Engineer: The target is the RNA polymerase sigma-24 subunit, ECF subfamily, from Actinomycetes: MRVPGVEQERKEFADFYQRCRDNCLRAVLAATGDRALAEDLVAEAFARAWASWRKVSRHPAPAAWVVRTALNVRVSWWRRRRREIALDGHDLPRLDDDVRDVDQAMLAAIRRLPKRQREVIVLRVWLDLDTNTVADELGISPRTVAVHLSRATAALRAQFVPVTS

The starting minibinder is: MDKKEVILKIFKLIDKIRDLGDEVENNGFALADKIFDFIDGKISVEEAKESFEKVKNAVNKHGDKVSDDAKKLLKDIEEYIKKAEEEEQ

A model of the two together, with the target as the first chain:
């Protein structure tokens, strides 16, 4: 006999996916620069969140958990792929041809950021998490988050002409 | 195809078919639940197959709107279920 809480948990997950999937995808896309790769990583991250939903739903920032998981899966894919294809030199990331020139430049600039700066700007800007939440997620101080955000913003601003709204 | 791989394919399928409508997306989540329960030994392969057929039928209502990637994922999941049926024989 199924416990009533199991059905409720699955409904809660579906609501979470529907609310957050697009923002998580945009965050992972910003970090990876490859739409097809980002979609695959996000799909795997949500599958893992679903499998551990009881734990993930109690996480202070479930969307941040998904984004971090997607980016960790990317590292695992590269490690596994290297072992299986020792002679393949074609695994370098490529930008999607559908990305506009401005979008491509922004994504390239984000990818050139040091890892912590990239993580901070993605969590702050695309997931709209406050400084303390980002600090807890990344295991660093709120002051360090502020420094990383300031540096990431300055680096991106230096590469782009201001656009009037 | 192992247990983790089939669940991943189901979530890739959900992502490819979500724009077809709420019914199709919800059937995809139901399929993930049923396949997981089947892998855990809680339900029969026939129950998992019934859930898959609901996804397949809902997707097929949309004809040419269905991407080639979604069709391939459906086929891969179907083959997993057929193999699981054979192993229970």
């Amino acid at each position: 006999m199924r416990v009533p809480g199991v059905e409720q948990e699955r409904k809660e997950f579906a609501d979470f996916y529907q609310r957050c999937r697009d923002n998580c995808l945009r965050a992972v896309l910003a970090a990876t620069g490859d739409r097809a790769l980002a979609e695959d990583l996000v799909a795997e991250a949500f599958a893992r969140a679903w499998a551990s939903w009881r734990k993930v739903s109690r996480h202070p920032a479930p969307a941040a958990w998904v984004v971090r998981t997607a980016l960790n899966v990317r590292v695992s894919w590269w490690r596994r792929r290297r072992r299986e294809i020792a002679l393949d030199g074609h695994d370098l990331p490529r930008l999607d041809d559908d990305v506009r020139d401005v979008d491509q430049a922004m994504l390239a600039a984000i990818r050139r950021l040091p890892k912590r700066q990239r993580e901070v700007i993605v969590l702050r800007v695309w997931l709209d998490l406050d400084t303390n939440t980002v600090a807890d997620e990344l295991g660093i101080s709120p002051r360090t988050v502020a420094v990383h955000l300031s540096r990431a913003t300055a680096a991106l601003r230096a590469q782009f002409v201001p656009v009037t709204s | 195809m192992d247990k983790k791989e089939v669940i991943l394919k189901i979530f890739k399928l959900i992502d490819k078919i979500r724009d077809l409508g709420d019914e199709v997306e919800n059937n995809g989540f139901a399929l993930a639940d049923k396949i997981f329960d089947f892998i855990d030994g809680k339900i029969s392969v026939e129950e998992a197959k019934e859930s898959f057929e609901k996804v397949k039928n809902a997707v097929n209502k949309h004809g040419d709107k269905v991407s080639d990637d979604a069709k391939k994922l459906l086929k891969d999941i179907e083959e997993y279920i057929k193999k699981a049926e054979e192993e229970e024989q």

Analyst: All structures here, and all judgments of whether binding rises, falls or holds steady, are computed rather than measured.

Engineer: Binder Arg18, in helix 1, forms a salt bridge with target Asp22 and lies against the like-charged Arg21. Tell me what Arg18Asn does to affinity.

Analyst: It's predicted to lower it sharply, leaving no reliable bound pose. Short, neutral asparagine cannot keep the salt bridge, which probably outweighs any relief from repulsion. The starting design remains the baseline.

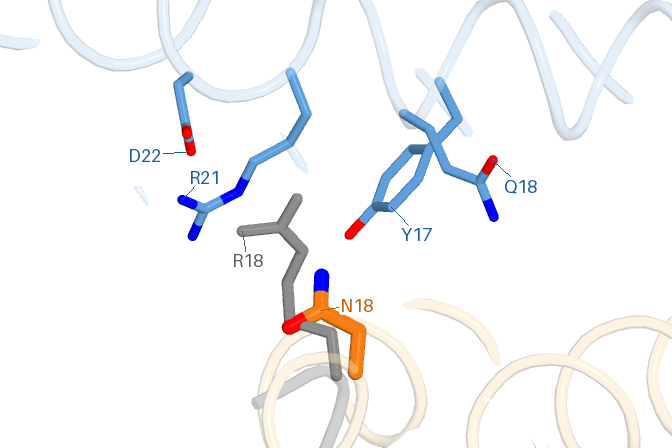
Arg18Asn overlaid on the baseline pose, with the old side chain gray, the new one orange, and target Tyr17, Gln18, Arg21 and Asp22 blue. The close-ups each come from a single predicted structure, whose polar contacts are dashed; some don't hold up in repeat predictions, and the text doesn't count them.

Engineer: Ile7Trp/Arg18Trp/Phe29Val replaces that arginine, plus binder Ile7, which touches target Trp50, and binder Phe29, which covers target Phe13, Ala14 and Tyr17. How would you describe the impact on binding?

Analyst: Strongly negative, most likely, with no dependable placement. Losing the salt bridge and shrinking an aromatic contact could both matter, but the edits can't be separated.

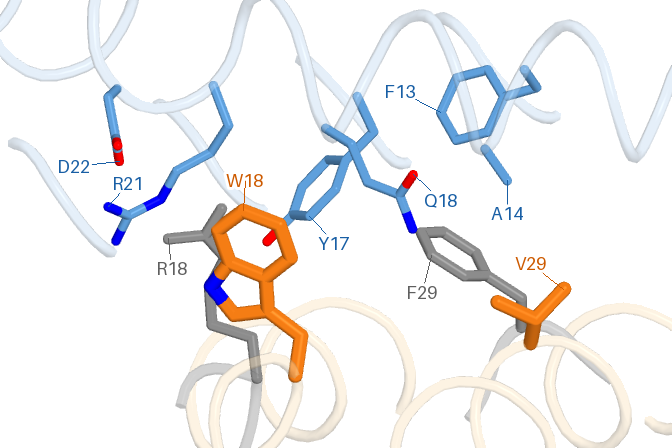
Phe29Val and Arg18Trp overlaid on the baseline pose, near target Phe13, Tyr17, Arg21 and Asp22.

Engineer: Binder Phe36, in helix 2, rests against target Trp50. Could Phe36Tyr give a tighter hold?

Analyst: No, a much looser hold is predicted. The pose becomes uncertain, so contacts don't explain why an added hydroxyl costs so much.

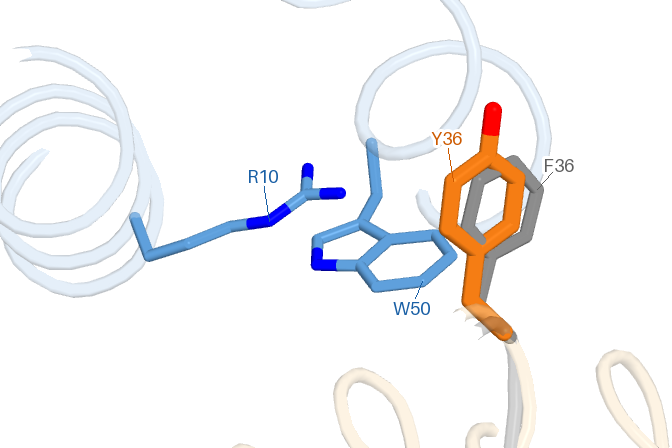
Phe36Tyr overlaid on the baseline pose, beside target Arg10 and Trp50.

Engineer: Binder Asp37, next along that helix, makes no lasting target contact. Would Asp37Gln hurt how the binder sticks?

Analyst: Yes, it's predicted to hurt badly, and no clear pose emerges. No lost contact accounts for that, though the negative charge may help attract nearby target arginines.

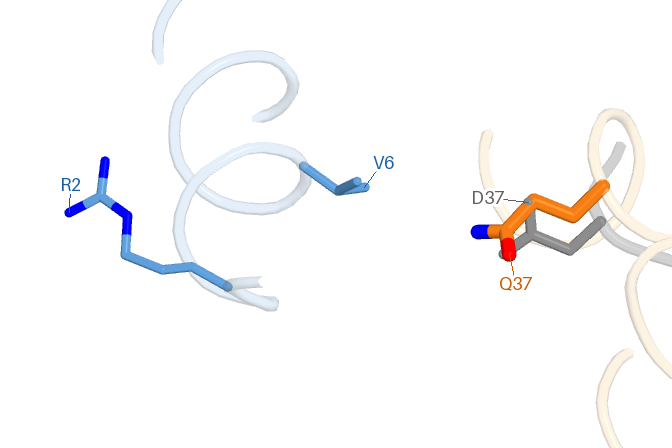
Asp37Gln with target Arg2 and Val6.

Engineer: Binder Asp15 hydrogen-bonds to target Tyr17 and pairs with Arg21, close to the like-charged Glu39. Binder Glu25 hydrogen-bonds to target Gln18, while binder Asp33 pairs with target Arg10 and hydrogen-bonds to Trp50. Tell me what Asp15Lys/Glu25Lys/Asp33Glu does to affinity.

Analyst: Lowers it, by prediction, with the binding position unresolved. Placing lysine near target Arg21 may be unfavorable, but no single edit can be blamed.

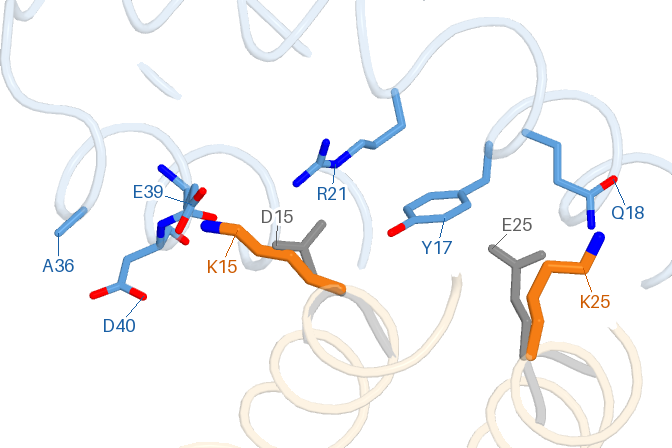
Asp15Lys and Glu25Lys overlaid on the baseline pose, near target Tyr17, Gln18, Arg21 and Glu39.

Engineer: Binder Ile14, in helix 1, leans on target Tyr17. How would you describe the impact of Ile14Phe?

Analyst: Very negative, most likely. The mutant has no trustworthy modelled pose. Both residues are hydrophobic, so perhaps the larger, rigid ring doesn't fit.

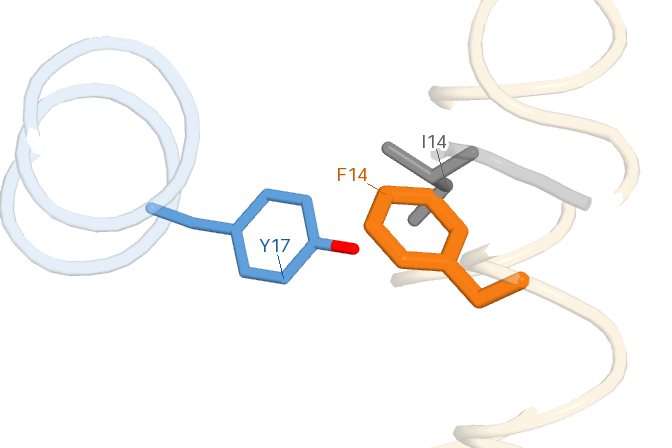
Ile14Phe beside target Tyr17.

Engineer: Binder Phe11, a helical turn away, nestles among target Phe13, Ala47 and Trp50. Could Phe11Ala tighten the hold?

Analyst: No, expect a far looser hold, without a settled pose. A methyl group probably leaves most of that hydrophobic patch uncovered.

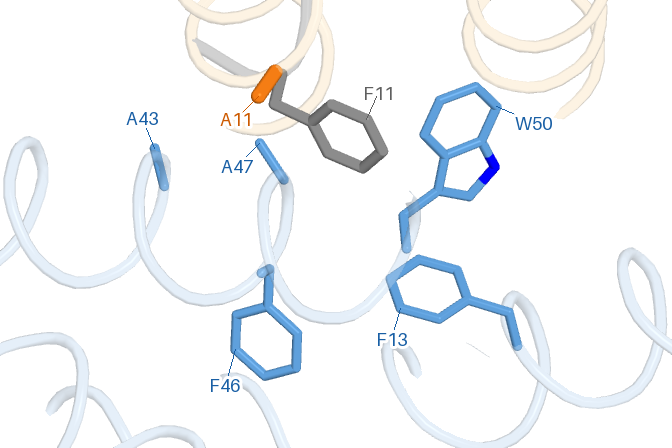
Phe11Ala overlaid on the baseline pose, among target Phe13, Phe46, Ala47 and Trp50.

Engineer: Would Phe29Lys, replacing the binder's helix 2 ring over target Phe13, Ala14 and Tyr17, hurt binding?

Analyst: Yes, it's predicted to hurt greatly, and the binder can't be placed reliably. Lysine, like the earlier valine, lacks the broad ring this surface seems to favor, and burying its charge would be costly.

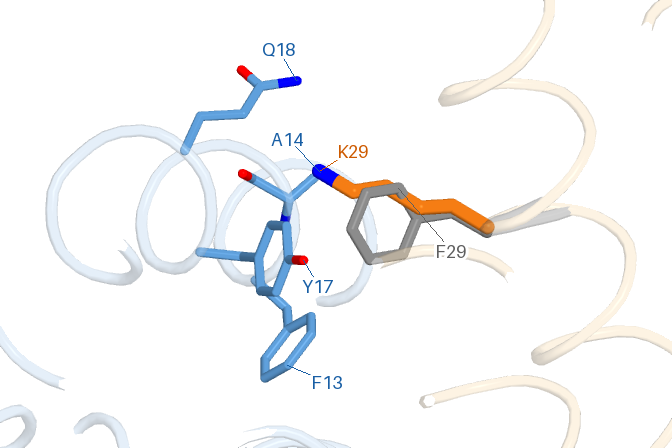
Phe29Lys overlaid on the baseline pose, against target Phe13, Ala14, Tyr17 and Gln18.

Engineer: Binder Asp69, in helix 4, has no consistent partner on the target. Tell me what Asp69Arg does to affinity.

Analyst: Raises it, according to the prediction. Arg69 forms a salt bridge with target Asp40, and binder Phe11 gains contact with target Phe46. A long, positive side chain plausibly suits this acidic stretch. This mutant becomes the baseline.

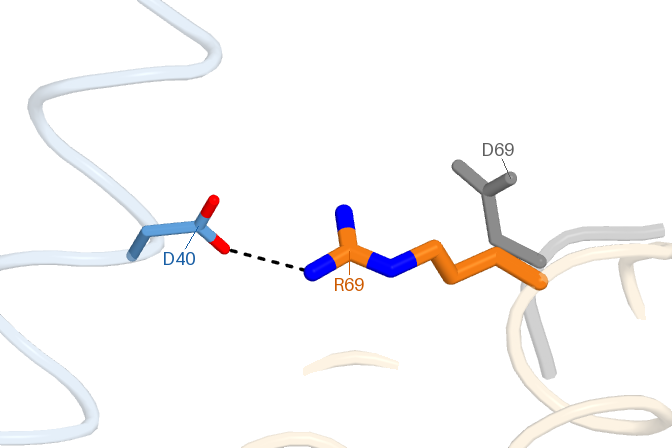
Asp69Arg with target Asp40.

Engineer: Binder Ile7 and Phe36 touch target Trp50, and binder Leu8 meets target Glu44. How would you describe the impact of Ile7Leu/Leu8Phe/Phe36Ile?

Analyst: Negative, the prediction suggests. Phe8 spreads across target Asp40, Ala43, Glu44, Trp77 and Arg81, and Ile36 still meets target Trp50. However, Leu7 only grazes target Ala47, and binder Asp33 loses its hydrogen bond to Trp50. Broader contact need not mean a better fit, though the responsible edit is unclear.

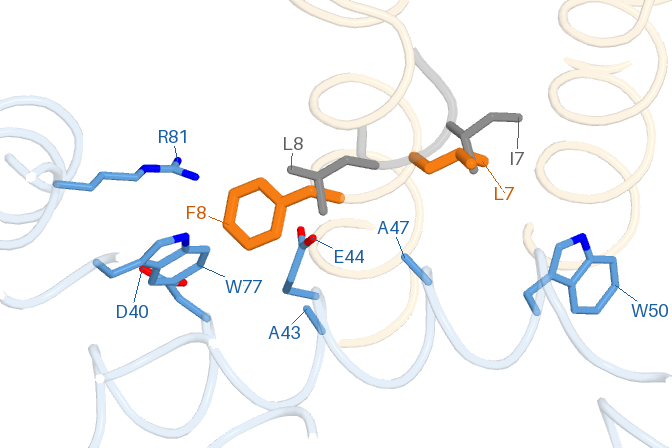
Leu8Phe and Ile7Leu near target Asp40, Glu44, Ala47, Trp50 and Trp77.

Engineer: Binder Arg69 pairs with target Asp40. Could Arg69Glu give a tighter hold?

Analyst: No, the computed hold is much looser, with no convincing pose. Glutamate would break the salt bridge and probably repel Asp40. Arginine outperforming both acids here points to a preference for positive charge.

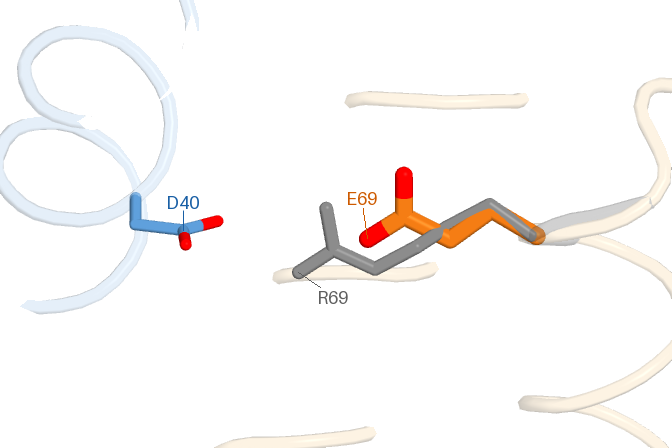
Arg69Glu overlaid on the baseline pose, beside target Asp40.

Engineer: Binder Asp33 sits against target Arg10 and Trp50, with a salt bridge and a hydrogen bond respectively. Would Asp33Tyr hurt how the binder sticks?

Analyst: Yes, it's expected to hurt severely, leaving the pose in doubt. Tyrosine removes the charge and may crowd this part of helix 2 against the target.

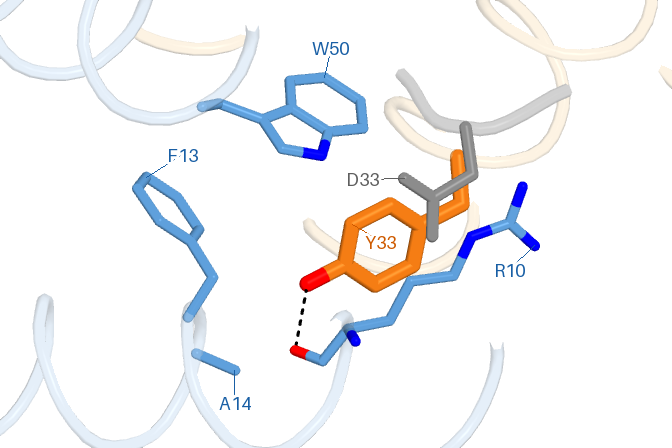
Asp33Tyr with target Arg10, Phe13, Ala14 and Trp50.

Engineer: Back to binder Phe36, against target Trp50. Tell me what Phe36Glu does to affinity.

Analyst: It's predicted to raise it. Glu36 keeps touching Trp50 and adds a hydrogen bond to it. Binder Asn26 gains a hydrogen bond to target Gln18, and binder Asp37 pairs with target Arg2. Meanwhile, binder Ile7 and Lys12 lose their packing against target Trp50 and Asp40 respectively, and binder Asp33 loses its hydrogen bond to Trp50.

A flexible carboxylate may reach tryptophan's ring NH in a way that tyrosine's rigidly held hydroxyl cannot, while isoleucine offers no acceptor. Glu36 joins Arg69 in the baseline.

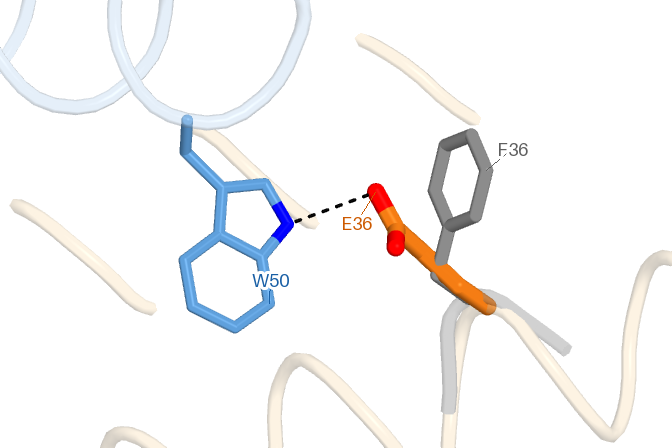
Phe36Glu beside target Trp50.

Engineer: Binder Asp15 still engages target Tyr17 and Arg21 near Glu39. The binder's own Asp22, in helix 2, has no stable target contact, and its Asp33 now pairs with target Arg2 while touching Arg10 and Trp50. How would you describe the impact of Asp15Gly/Asp22Asn/Asp33Ala?

Analyst: Positive, most likely. In the model, Gly15 just brushes target Tyr17 and Arg21, Asn22 remains unengaged, and Ala33 fits against target Arg10 and Trp50. Binder Asp37 switches from target Arg2 to Arg10, and binder Glu36 loses packing against Trp50 but keeps the hydrogen bond.

Glycine may ease repulsion from target Glu39 without putting a positive charge beside Arg21, as lysine would. Alanine may fit where glutamate and tyrosine are too large. Neither idea is tested alone, and all three edits enter the baseline.

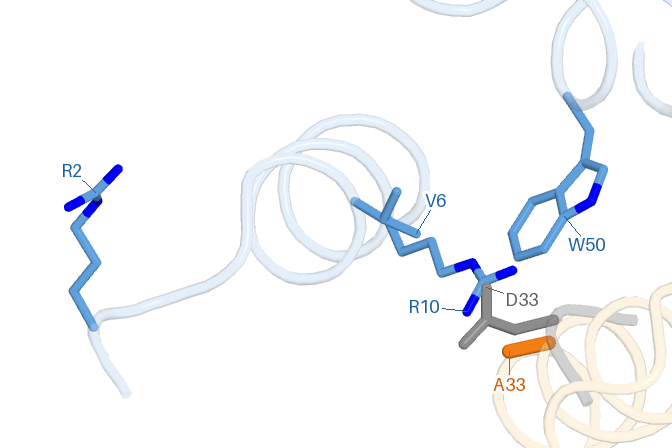
Asp33Ala with target Arg2, Val6, Arg10 and Trp50.

Engineer: Binder Lys12, in helix 1, now lies against target Asp40 and Ala43. Could Lys12Phe tighten the hold?

Analyst: No, the predicted hold stays similar. Phenylalanine touches the same residues, suggesting that packing matters more than charge here. The baseline keeps Lys12.

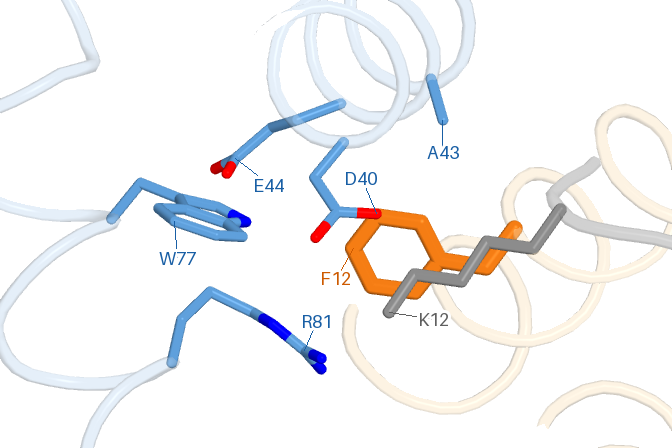
Lys12Phe near target Asp40, Ala43, Glu44, Trp77 and Arg81.

Engineer: Which design comes out best overall?

Analyst: The one carrying Asp15Gly/Asp22Asn/Asp33Ala/Phe36Glu/Asp69Arg, which has a confidently modelled interface and is predicted to be far better than the start: MDKKEVILKIFKLIGKIRDLGNEVENNGFALAAKIEDFIDGKISVEEAKESFEKVKNAVNKHGDKVSDRAKKLLKDIEEYIKKAEEEEQ

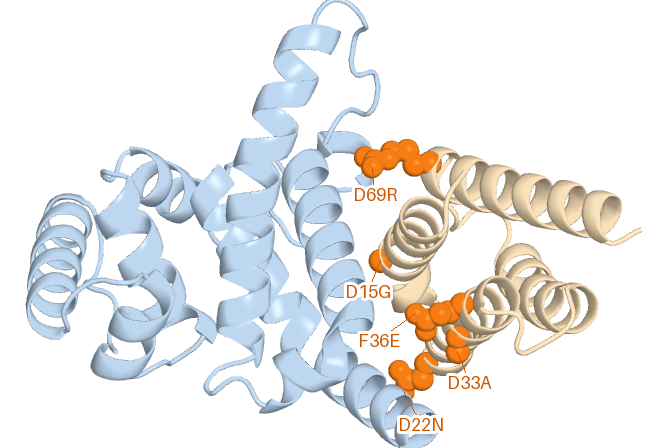
The final complex, with the target pale blue, the binder pale orange and side chains that differ from the start as orange spheres.

Engineer: What does this target want from a binder?

Analyst: The predictions favor a hydrophobic center, with binder Phe11, Ile14 and Phe29 covering the patch around target Phe13, Tyr17 and Trp50. Around it, they favor complementary charges: binder Arg18 and Arg69 facing target Asp22 and Asp40, and binder Glu36 and Asp37 facing target Arg10, with Glu36 also hydrogen-bonding to target Trp50. Small residues at binder positions 15 and 33 look suitable, though that evidence comes from combined edits.

On the binder, the predictions argue against removing the rings at 11 and 29, adding aromatic bulk at 14 or 33, placing tyrosine at 36, neutralizing 18 or 37, and putting an acid at 69.